Side-chain swaps in a minibinder against acetolactate synthase small subunit

The surface covered by the binder was a mostly helical patch of the acetolactate synthase small subunit from Chloroflexota, where hydrophobic side chains lay among charged ones. Every structure here was computed, and every statement about binding was inferred from those models without measurement.

Target sequence, possibly a single domain: MVGMLVENYPGVLSQVIRLFSRKGYNIQSVAVDTTDNPDITRITIITYGDEMAAQFILRQLHKQVAVIAAKLLDRSSCVQRGLVMVKLASDTKEKRDEIIQVVNIFRGQIVDINQECLTVSITGDLEKIEAFIKLAEHFGILEIVQSGIVALDRGKTTIFDNN

Starting binder, 73 residues: GIRLIHLDEKNELLAIITDDDTAFIFDVSGEKITLLKETKLKNPTSIRSDEKRGEIVIKTEDGEFPFDKNGHN

Folding the sequences together gives this model.
């Protein structure tokens, strides 16, 4: 998992993504938005690559003029969050009640409901989201959308620290 | 759909049996939820907690199958 701060100008996202699009650096997740400074964008990228690929990408990122900071975010030392919304088929009250029970156990929310389907929202780390999606395949997924994953180091450590 | 659901709050385990007899075992400790095991069982009929062993036990046509926080049976 790679975190970075970049200058917020047109084409910066494409520039960053190109470094990851090389063979062997398949992107699993991208989350992009501004920080509290609208001129600075935080990017969080999850790749399927190994640590050697991640270190190579990190060195290439530090060479880019637009990159203010970049580091590997260790899952054991970070908090991470994503959001998934899943539209689920539900044609009976019994099926709807079962889905609602599972969503409550996952500490999610029902964000839309009608006679034929319901839309649920789950927040959590990648493992929780993947676990819910895998279970939801047995309900009947009509549509799914995810935000991508964001992460911060725990404690006082920031993206500017190597701790 | 879901045929059976059992939440063991003390051991922080969740077991779900789907209509196709697939068993899902989750670790539900704190804010984290982790899928420990996904497996098909032969006609699972009930789910219970074994508090002494810290396990969920699923009764099937082939006998009883325990699952713990490590996902082992």
């Amino acid at each position: 998992m790679v975190g970075m701060l970049v200058e917020n100008y047109p084409g910066v996202l494409s520039q960053v993504i190109r470094l990851f699009s090389r063979k062997g650096y398949n992107i699993q997740s991208v989350a992009v938005d501004t920080t509290d400074n609208p001129d600075i964008t935080r990017i969080t990228i999850i790749t399927y690559g190994d640590e050697m690929a991640a270190q190579f990408i990190l060195r290439q990122l530090h060479k880019q003029v637009a990159v203010i900071a970049a580091k590997l975010l260790d899952r054991s030392s970070c908090v991470q969050r994503g959001l998934v919304m899943v539209k689920l088929a539900s044609d009976t009250k019994e099926k709807r009640d079962e889905i609602i029970q599972v969503v409550n156990i996952f500490r999610g929310q029902i964000v839309d409901i009608n006679q034929e389907c319901l839309t649920v929202s789950i927040t959590g780390d990648l493992e929780k989201i993947e676990a819910f999606i895998k279970l939801a395949e047995h309900f009947g997924i009509l549509e799914i959308v995810q935000s991508g994953i964001v992460a911060l180091d725990r404690g006082k450590t920031t993206i500017f620290d190597n701790n | 759909g879901i045929r059976l659901i059992h939440l063991d709050e003390k051991n922080e385990l969740l077991a779900i049996i789907t209509d196709d007899d697939t068993a899902f075992i989750f670790d539900v400790s704190g804010e984290k939820i982790t899928l420990l095991k996904e497996t098909k069982l032969k006609n699972p009929t009930s789910i219970r907690s074994d508090e002494k062993r810290g396990e969920i036990v699923i009764k099937t046509e082939d006998g009883e199958f325990p699952f713990d926080k490590n996902g082992h049976n």

The starting design had no reliably predicted placement on the target. Each mutant was built on, and compared with, the best design so far. All swaps were in the binder.

The first mutant had phenylalanine in place of Arg3, histidine in place of Leu7 and lysine in place of Glu9. It was predicted to bind more tightly and became the best design so far. The binder now had a defined position, with His7, on its first strand, against the target's Ile105. Neither Phe3 nor Lys9, both in loops, made a lasting contact, although no swap could be credited alone.

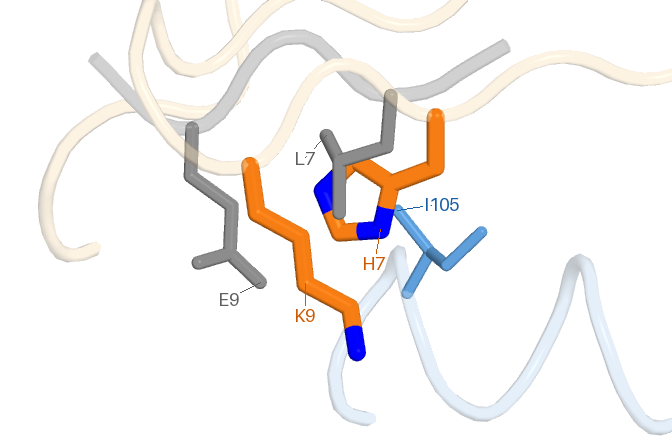
Histidine in place of Leu7 and lysine in place of Glu9, with target Ile105; old side chains are gray, new ones orange and target residues blue. These views use one predicted model apiece and draw its polar contacts as dashes; the description keeps to bonds found in a majority of the models.

Glutamine in place of Ile16 and tyrosine in place of Phe26 gave a large predicted loss. Ile16, on the second strand, had rested on target Val102 and Leu135, and Phe26, on the third, on target Phe106 and Leu135. The mutant could not be placed reliably, perhaps because both swaps brought polar groups into a hydrophobic patch.

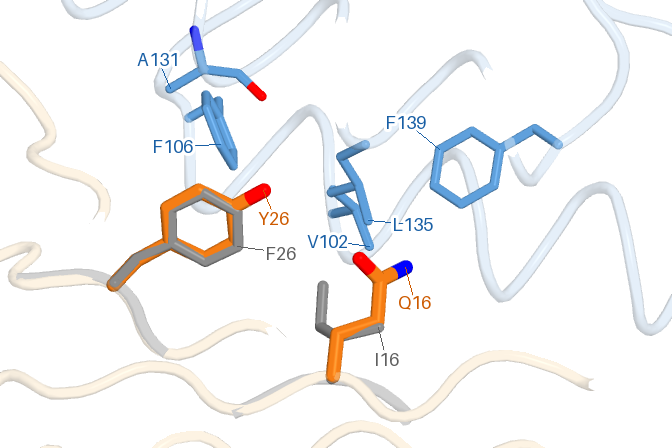
Glutamine in place of Ile16 and tyrosine in place of Phe26, overlaid on the earlier pose near target Val102, Phe106 and Leu135.

With histidine in place of Gly1, serine in place of Phe24 and glutamine in place of Leu35, the modelled interface deteriorated sharply. Gly1 had shared a backbone hydrogen bond with target His138, Phe24 had covered target Leu135 and His138, and Leu35 had grazed target Ala131 and Lys134. No dependable pose remained, possibly because serine and glutamine offered less nonpolar surface.

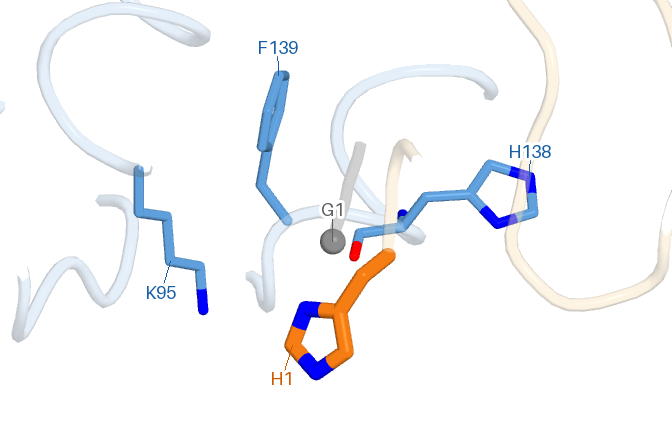
Histidine in place of Gly1, near target His138 and Phe139.

Aspartate in place of Gly30 left the prediction essentially unchanged and was not kept. This loop position went from brushing target Arg107 to forming a backbone hydrogen bond with it. Binder Lys32 and Leu35 also settled against target Asp125 and Ala131, respectively, without evident benefit.

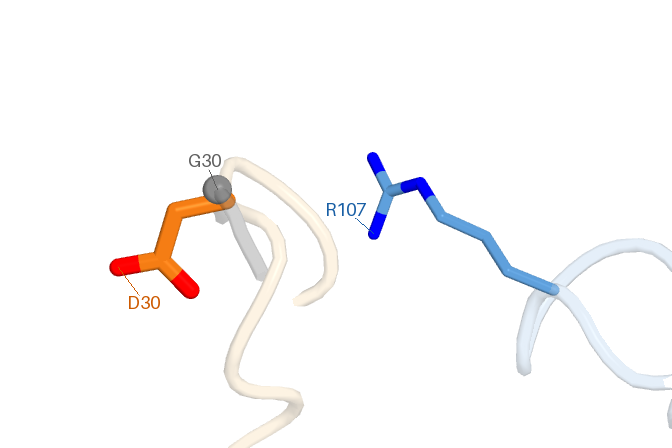
Aspartate in place of Gly30, beside target Arg107.

The next mutant, with tyrosine in place of Phe26, tyrosine in place of Val28 and leucine in place of Glu38, came out far behind in the prediction. Val28 had touched target Ile105, and Glu38 had formed a salt bridge with target Lys134. Placement became uncertain, as it had with Tyr26 before, though added bulk at 28 or the lost charge could also have mattered.

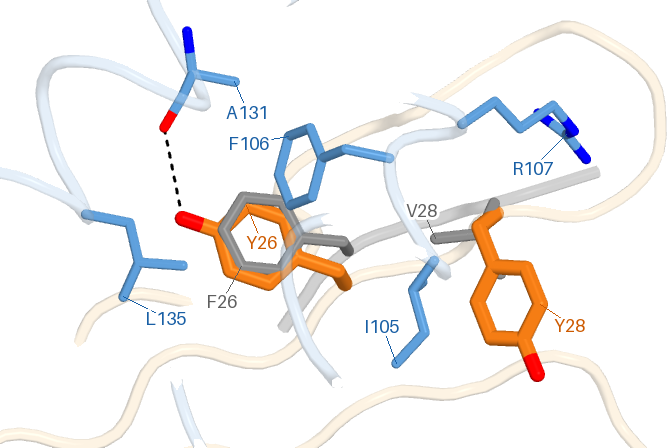
Tyrosine in place of both Phe26 and Val28, near target Ile105, Phe106 and Leu135.

Threonine in place of Ile33, valine in place of Leu35 and serine in place of Glu38 were together computed to be unfavorable. All lay on the fourth strand, where Ile33 had leaned on target Phe106 and Lys128. The complex was no longer well defined, and the smaller side chains may have left this edge underfilled.

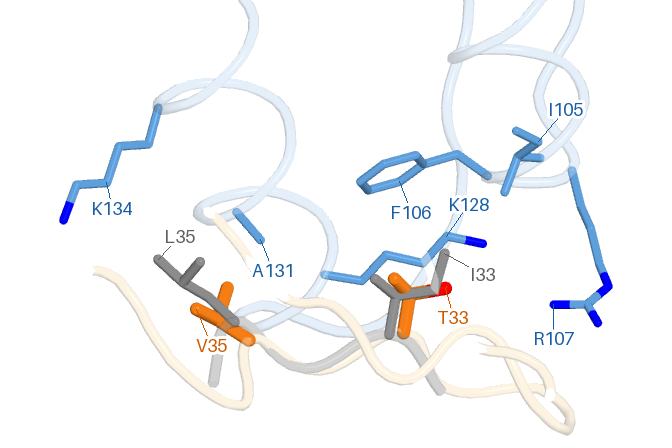
Threonine in place of Ile33 and valine in place of Leu35, near target Phe106, Lys128, Ala131 and Lys134.

Arginine in place of Phe3 made no real difference to the prediction, and Phe3 stayed. Neither residue held a steady contact, although binder Phe26 now reached target Ala131 and binder Thr34 reached target Glu127. This reversal suggested that the first mutant's gain had come from His7, Lys9 or both.

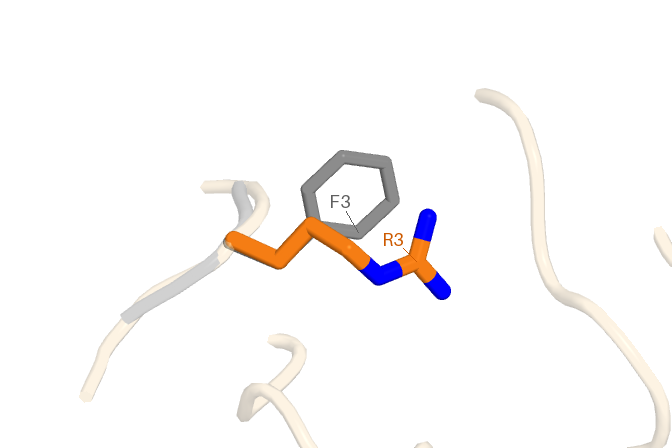
Arginine in place of Phe3, with no target residue close enough to draw.

A mutant with tryptophan in place of Phe24, glutamine in place of Glu31 and methionine in place of Ile33 was predicted to bind more weakly. It had no settled position. Glutamine lacked the charge that had paired Glu31 with target Arg81, and the other swaps reshaped side chains in contact with the helices, so the cause could not be singled out.

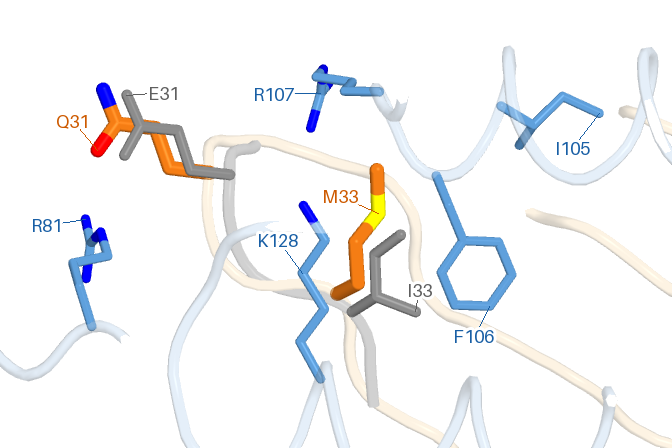
Methionine in place of Ile33 and glutamine in place of Glu31, near target Arg81, Phe106 and Lys128.

Tryptophan in place of Leu14 brought a predicted loss. Leu14, on the second strand, had sat against target Ile105. This swap alone made the pose unreliable, probably because the large indole ring did not fit the space that leucine had filled.

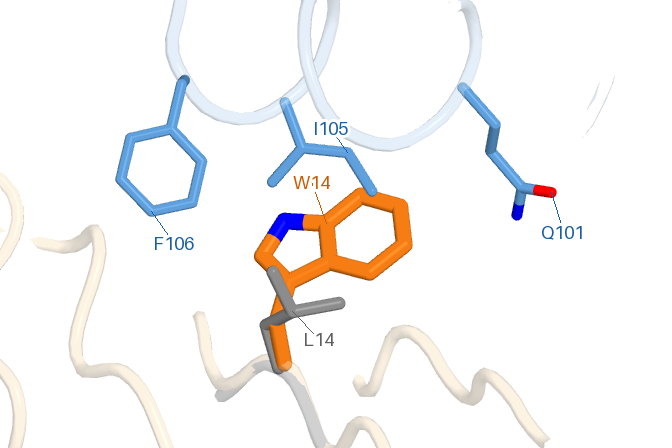
Tryptophan in place of Leu14, overlaid on the earlier pose near target Gln101, Ile105 and Phe106.

Leucine in place of Ile33 was computed to be unfavorable, and the binder's placement fell into doubt. The two residues are equally large and similarly hydrophobic, so the fit against target Phe106 and Lys128 seemed to depend on shape. Isoleucine's branch near the backbone also suits a strand.

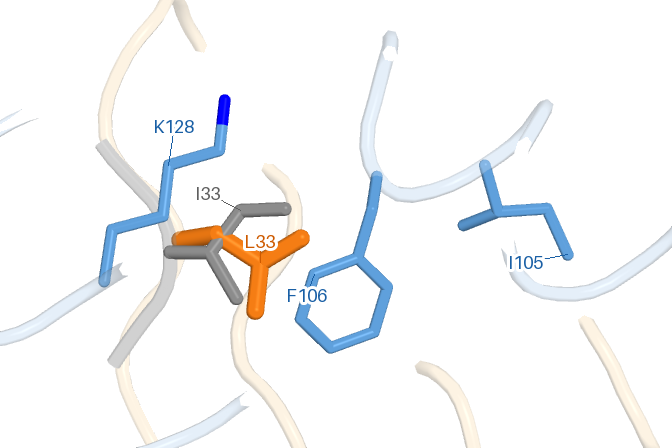
Leucine in place of Ile33, near target Ile105, Phe106 and Lys128.

Valine in place of Phe24, lysine in place of Glu31 and glutamate in place of Lys32 produced a steep predicted loss, with no trustworthy pose. Glu31 and Lys32 had formed salt bridges with target Arg81 and Asp125, respectively, so the reversals would have set like charges together. Valine may also have been too short to cover target Leu135 and His138.

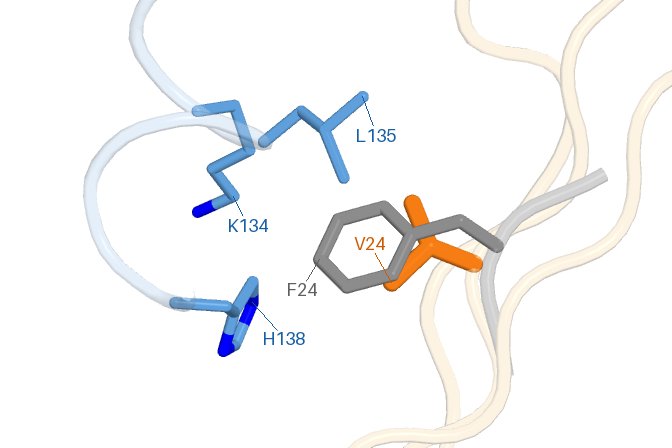
Valine in place of Phe24, near target Lys134, Leu135 and His138.

With phenylalanine in place of Gly30 and threonine in place of Glu38, the prediction stayed about level, and neither was kept. Phe30 lay against target Arg107, while Thr38 gave up the salt bridge to target Lys134. Binder Phe26 and Leu35 picked up target Ala131, and Thr34 target Glu127. Either the bridge mattered little or the new contacts offset its loss.

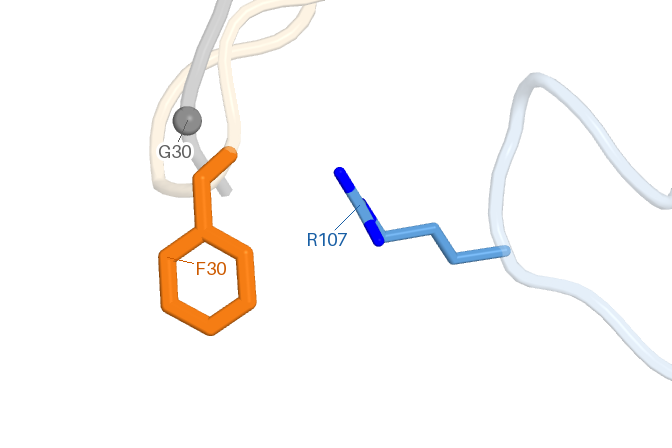
Phenylalanine in place of Gly30, beside target Arg107.

Methionine in place of Leu14 and tryptophan in place of Phe26 were computed to be strongly unfavorable. The earlier contacts with target Ile105, Phe106 and Leu135 gave way to an uncertain placement. Both new residues were hydrophobic, which suggested that size and shape mattered at one or both positions.

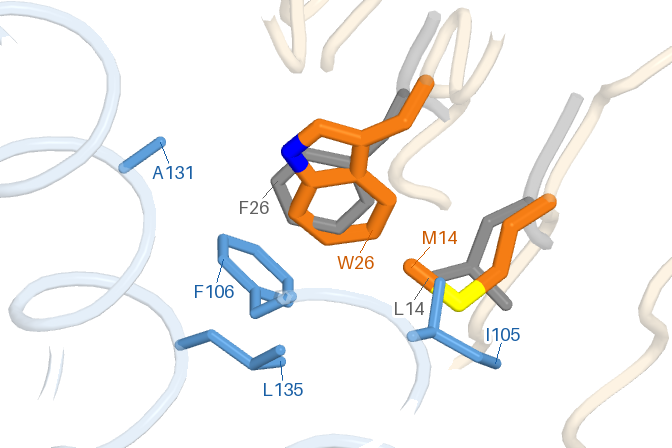
Tryptophan in place of Phe26 and methionine in place of Leu14, near target Ile105, Phe106 and Leu135.

With arginine in place of Ile2, the modelled interface improved, and this became the best design so far. Ile2 had lain against target Glu98 and Phe139, whereas Arg2 only skimmed Glu98. Binder Phe3 now met target His138 and Phe139 and made a backbone hydrogen bond to Glu98, while Gly1 lost its bond to His138. The gain probably came from this rearrangement, which brought an aromatic ring onto the target's own rings.

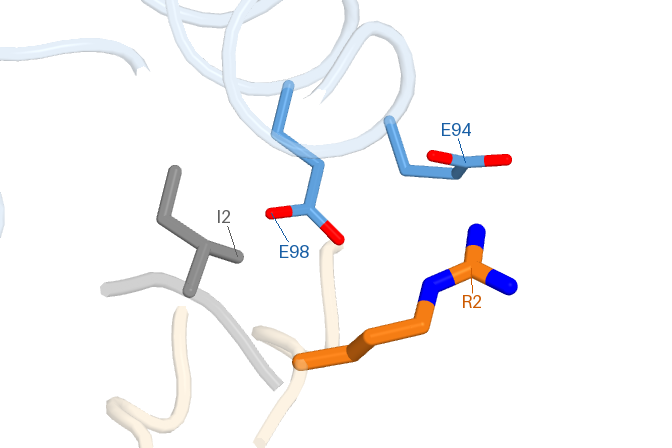
Arginine in place of Ile2, with the old binder overlaid on the new pose near target Glu94 and Glu98.

Methionine in place of Phe3, phenylalanine in place of His7 and tryptophan in place of Glu31 put the next mutant far behind in the prediction. It had no convincing position. The swaps removed the newly seated ring, altered the contact with target Ile105 and took away the charge facing target Arg81, any of which could have contributed.

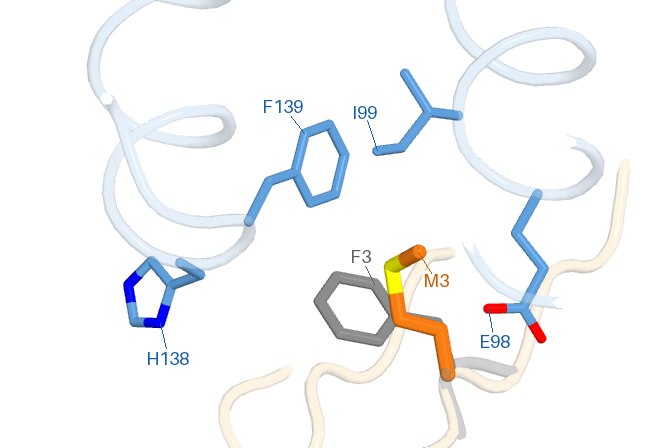
Methionine in place of Phe3, near target Glu98, His138 and Phe139.

Aspartate in place of Glu31 was computed to be roughly neutral and was not carried forward. The shorter acid kept the salt bridge to target Arg81 and added a backbone hydrogen bond to target Arg107. Either length seemed to suit this loop.

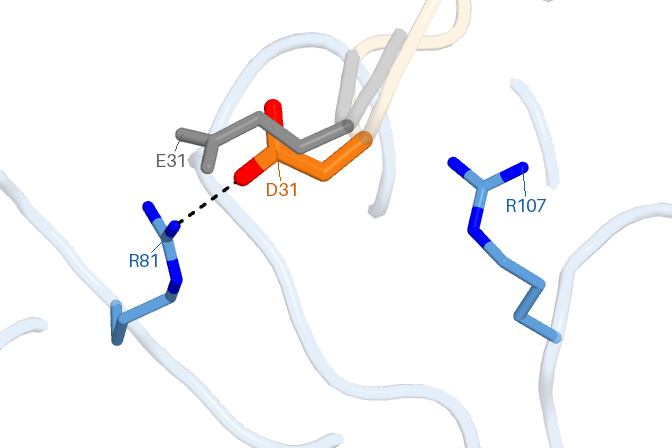
Aspartate in place of Glu31, near target Arg81 and Arg107.

For leucine in place of Ile5, the prediction was weaker binding. Ile5, on the first strand, had fitted against target Glu98 and Gln101, but leucine made only glancing contact with these and Val102. Binder Phe3 also lost target His138, so the altered branching apparently loosened the neighboring loop too.

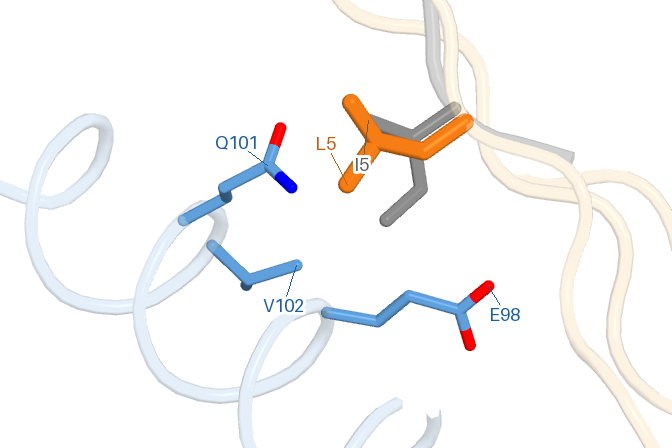
Leucine in place of Ile5, near target Glu98, Gln101 and Val102.

With lysine in place of Arg2, glutamine in place of Phe3 and leucine in place of Ile5, the modelled interface deteriorated. Lys2 had no steady partner, Gln3 touched only target Glu98, and Leu5 only target Gln101. Binder Glu38 gained a hydrogen bond to target His138, evidently too little to compensate. Leu5 had been unfavorable alone, so the cost of losing Phe3 remained unclear.

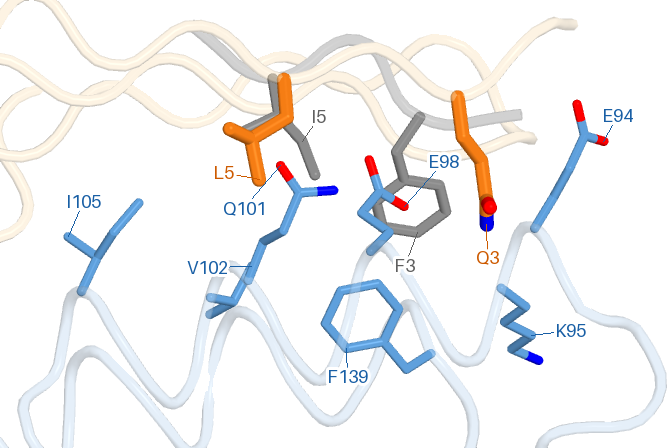
Glutamine in place of Phe3 and leucine in place of Ile5, near target Glu98, Gln101 and Phe139.

Leucine in place of Phe24 and aspartate in place of Gly30 gave a large predicted gain, and both were kept. Leu24 retained target Leu135 and His138 but released Lys134. Binder Leu35 closed onto target Ala131 and Lys134, and Glu38 hydrogen-bonded to target His138. Position 30 lost its backbone bond to target Arg107, Ile16 left target Val102, and the salt bridges of Glu31 and Lys32 disappeared. Since Asp30 had been neutral in an earlier design, Leu24 was the likelier cause, perhaps by letting the fourth strand settle closer, but it was never tried alone.

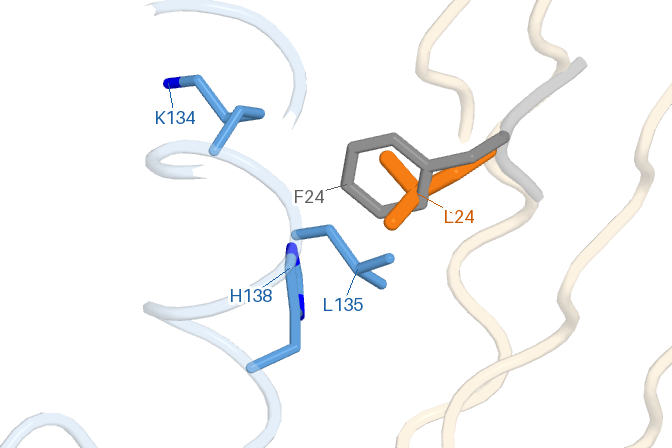
Leucine in place of Phe24, near target Lys134, Leu135 and His138.

That mutant was the best overall, with a confidently modelled interface, and was predicted to bind far more tightly than the start. It carried Arg2, Phe3, His7, Lys9, Leu24 and Asp30.

Final binder: GRFLIHHDKKNELLAIITDDDTALIFDVSDEKITLLKETKLKNPTSIRSDEKRGEIVIKTEDGEFPFDKNGHN

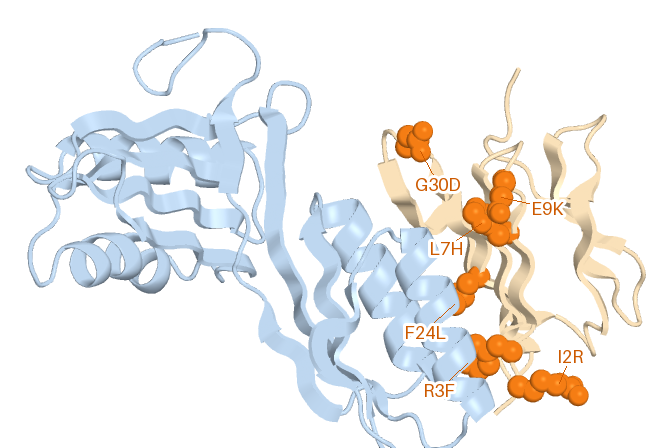
The final complex, with the target pale blue, the binder pale orange and side chains that differ from the start as orange spheres.

Overall, the predictions favored a closely fitted, largely hydrophobic sheet laid across the target's helices. Binder Ile16, Leu24 and Phe26 covered target Leu135, Phe26 and Ile33 met target Phe106, and His7, Leu14 and Val28 surrounded target Ile105. At one edge, the favored design had isoleucine at 5 against target Glu98 and Gln101, and an aromatic ring at 3 against target His138 and Phe139, with arginine preceding it. At the other, Ile33 shared a backbone hydrogen bond with target Lys128, and Leu35 covered target Ala131 and Lys134.

The predictions disfavored tryptophan at binder position 14 and even leucine at 5 or 33. Tyrosine or tryptophan at 26, and serine, valine or tryptophan at 24, appeared only in losing combinations, as did replacements for the acid at 31 other than aspartate. Position 30 was tolerant, and peripheral salt bridges could be lost in a design predicted to be better. The models appeared to favor well-shaped side chains over the target's hydrophobic patch more than extra contacts at its rim.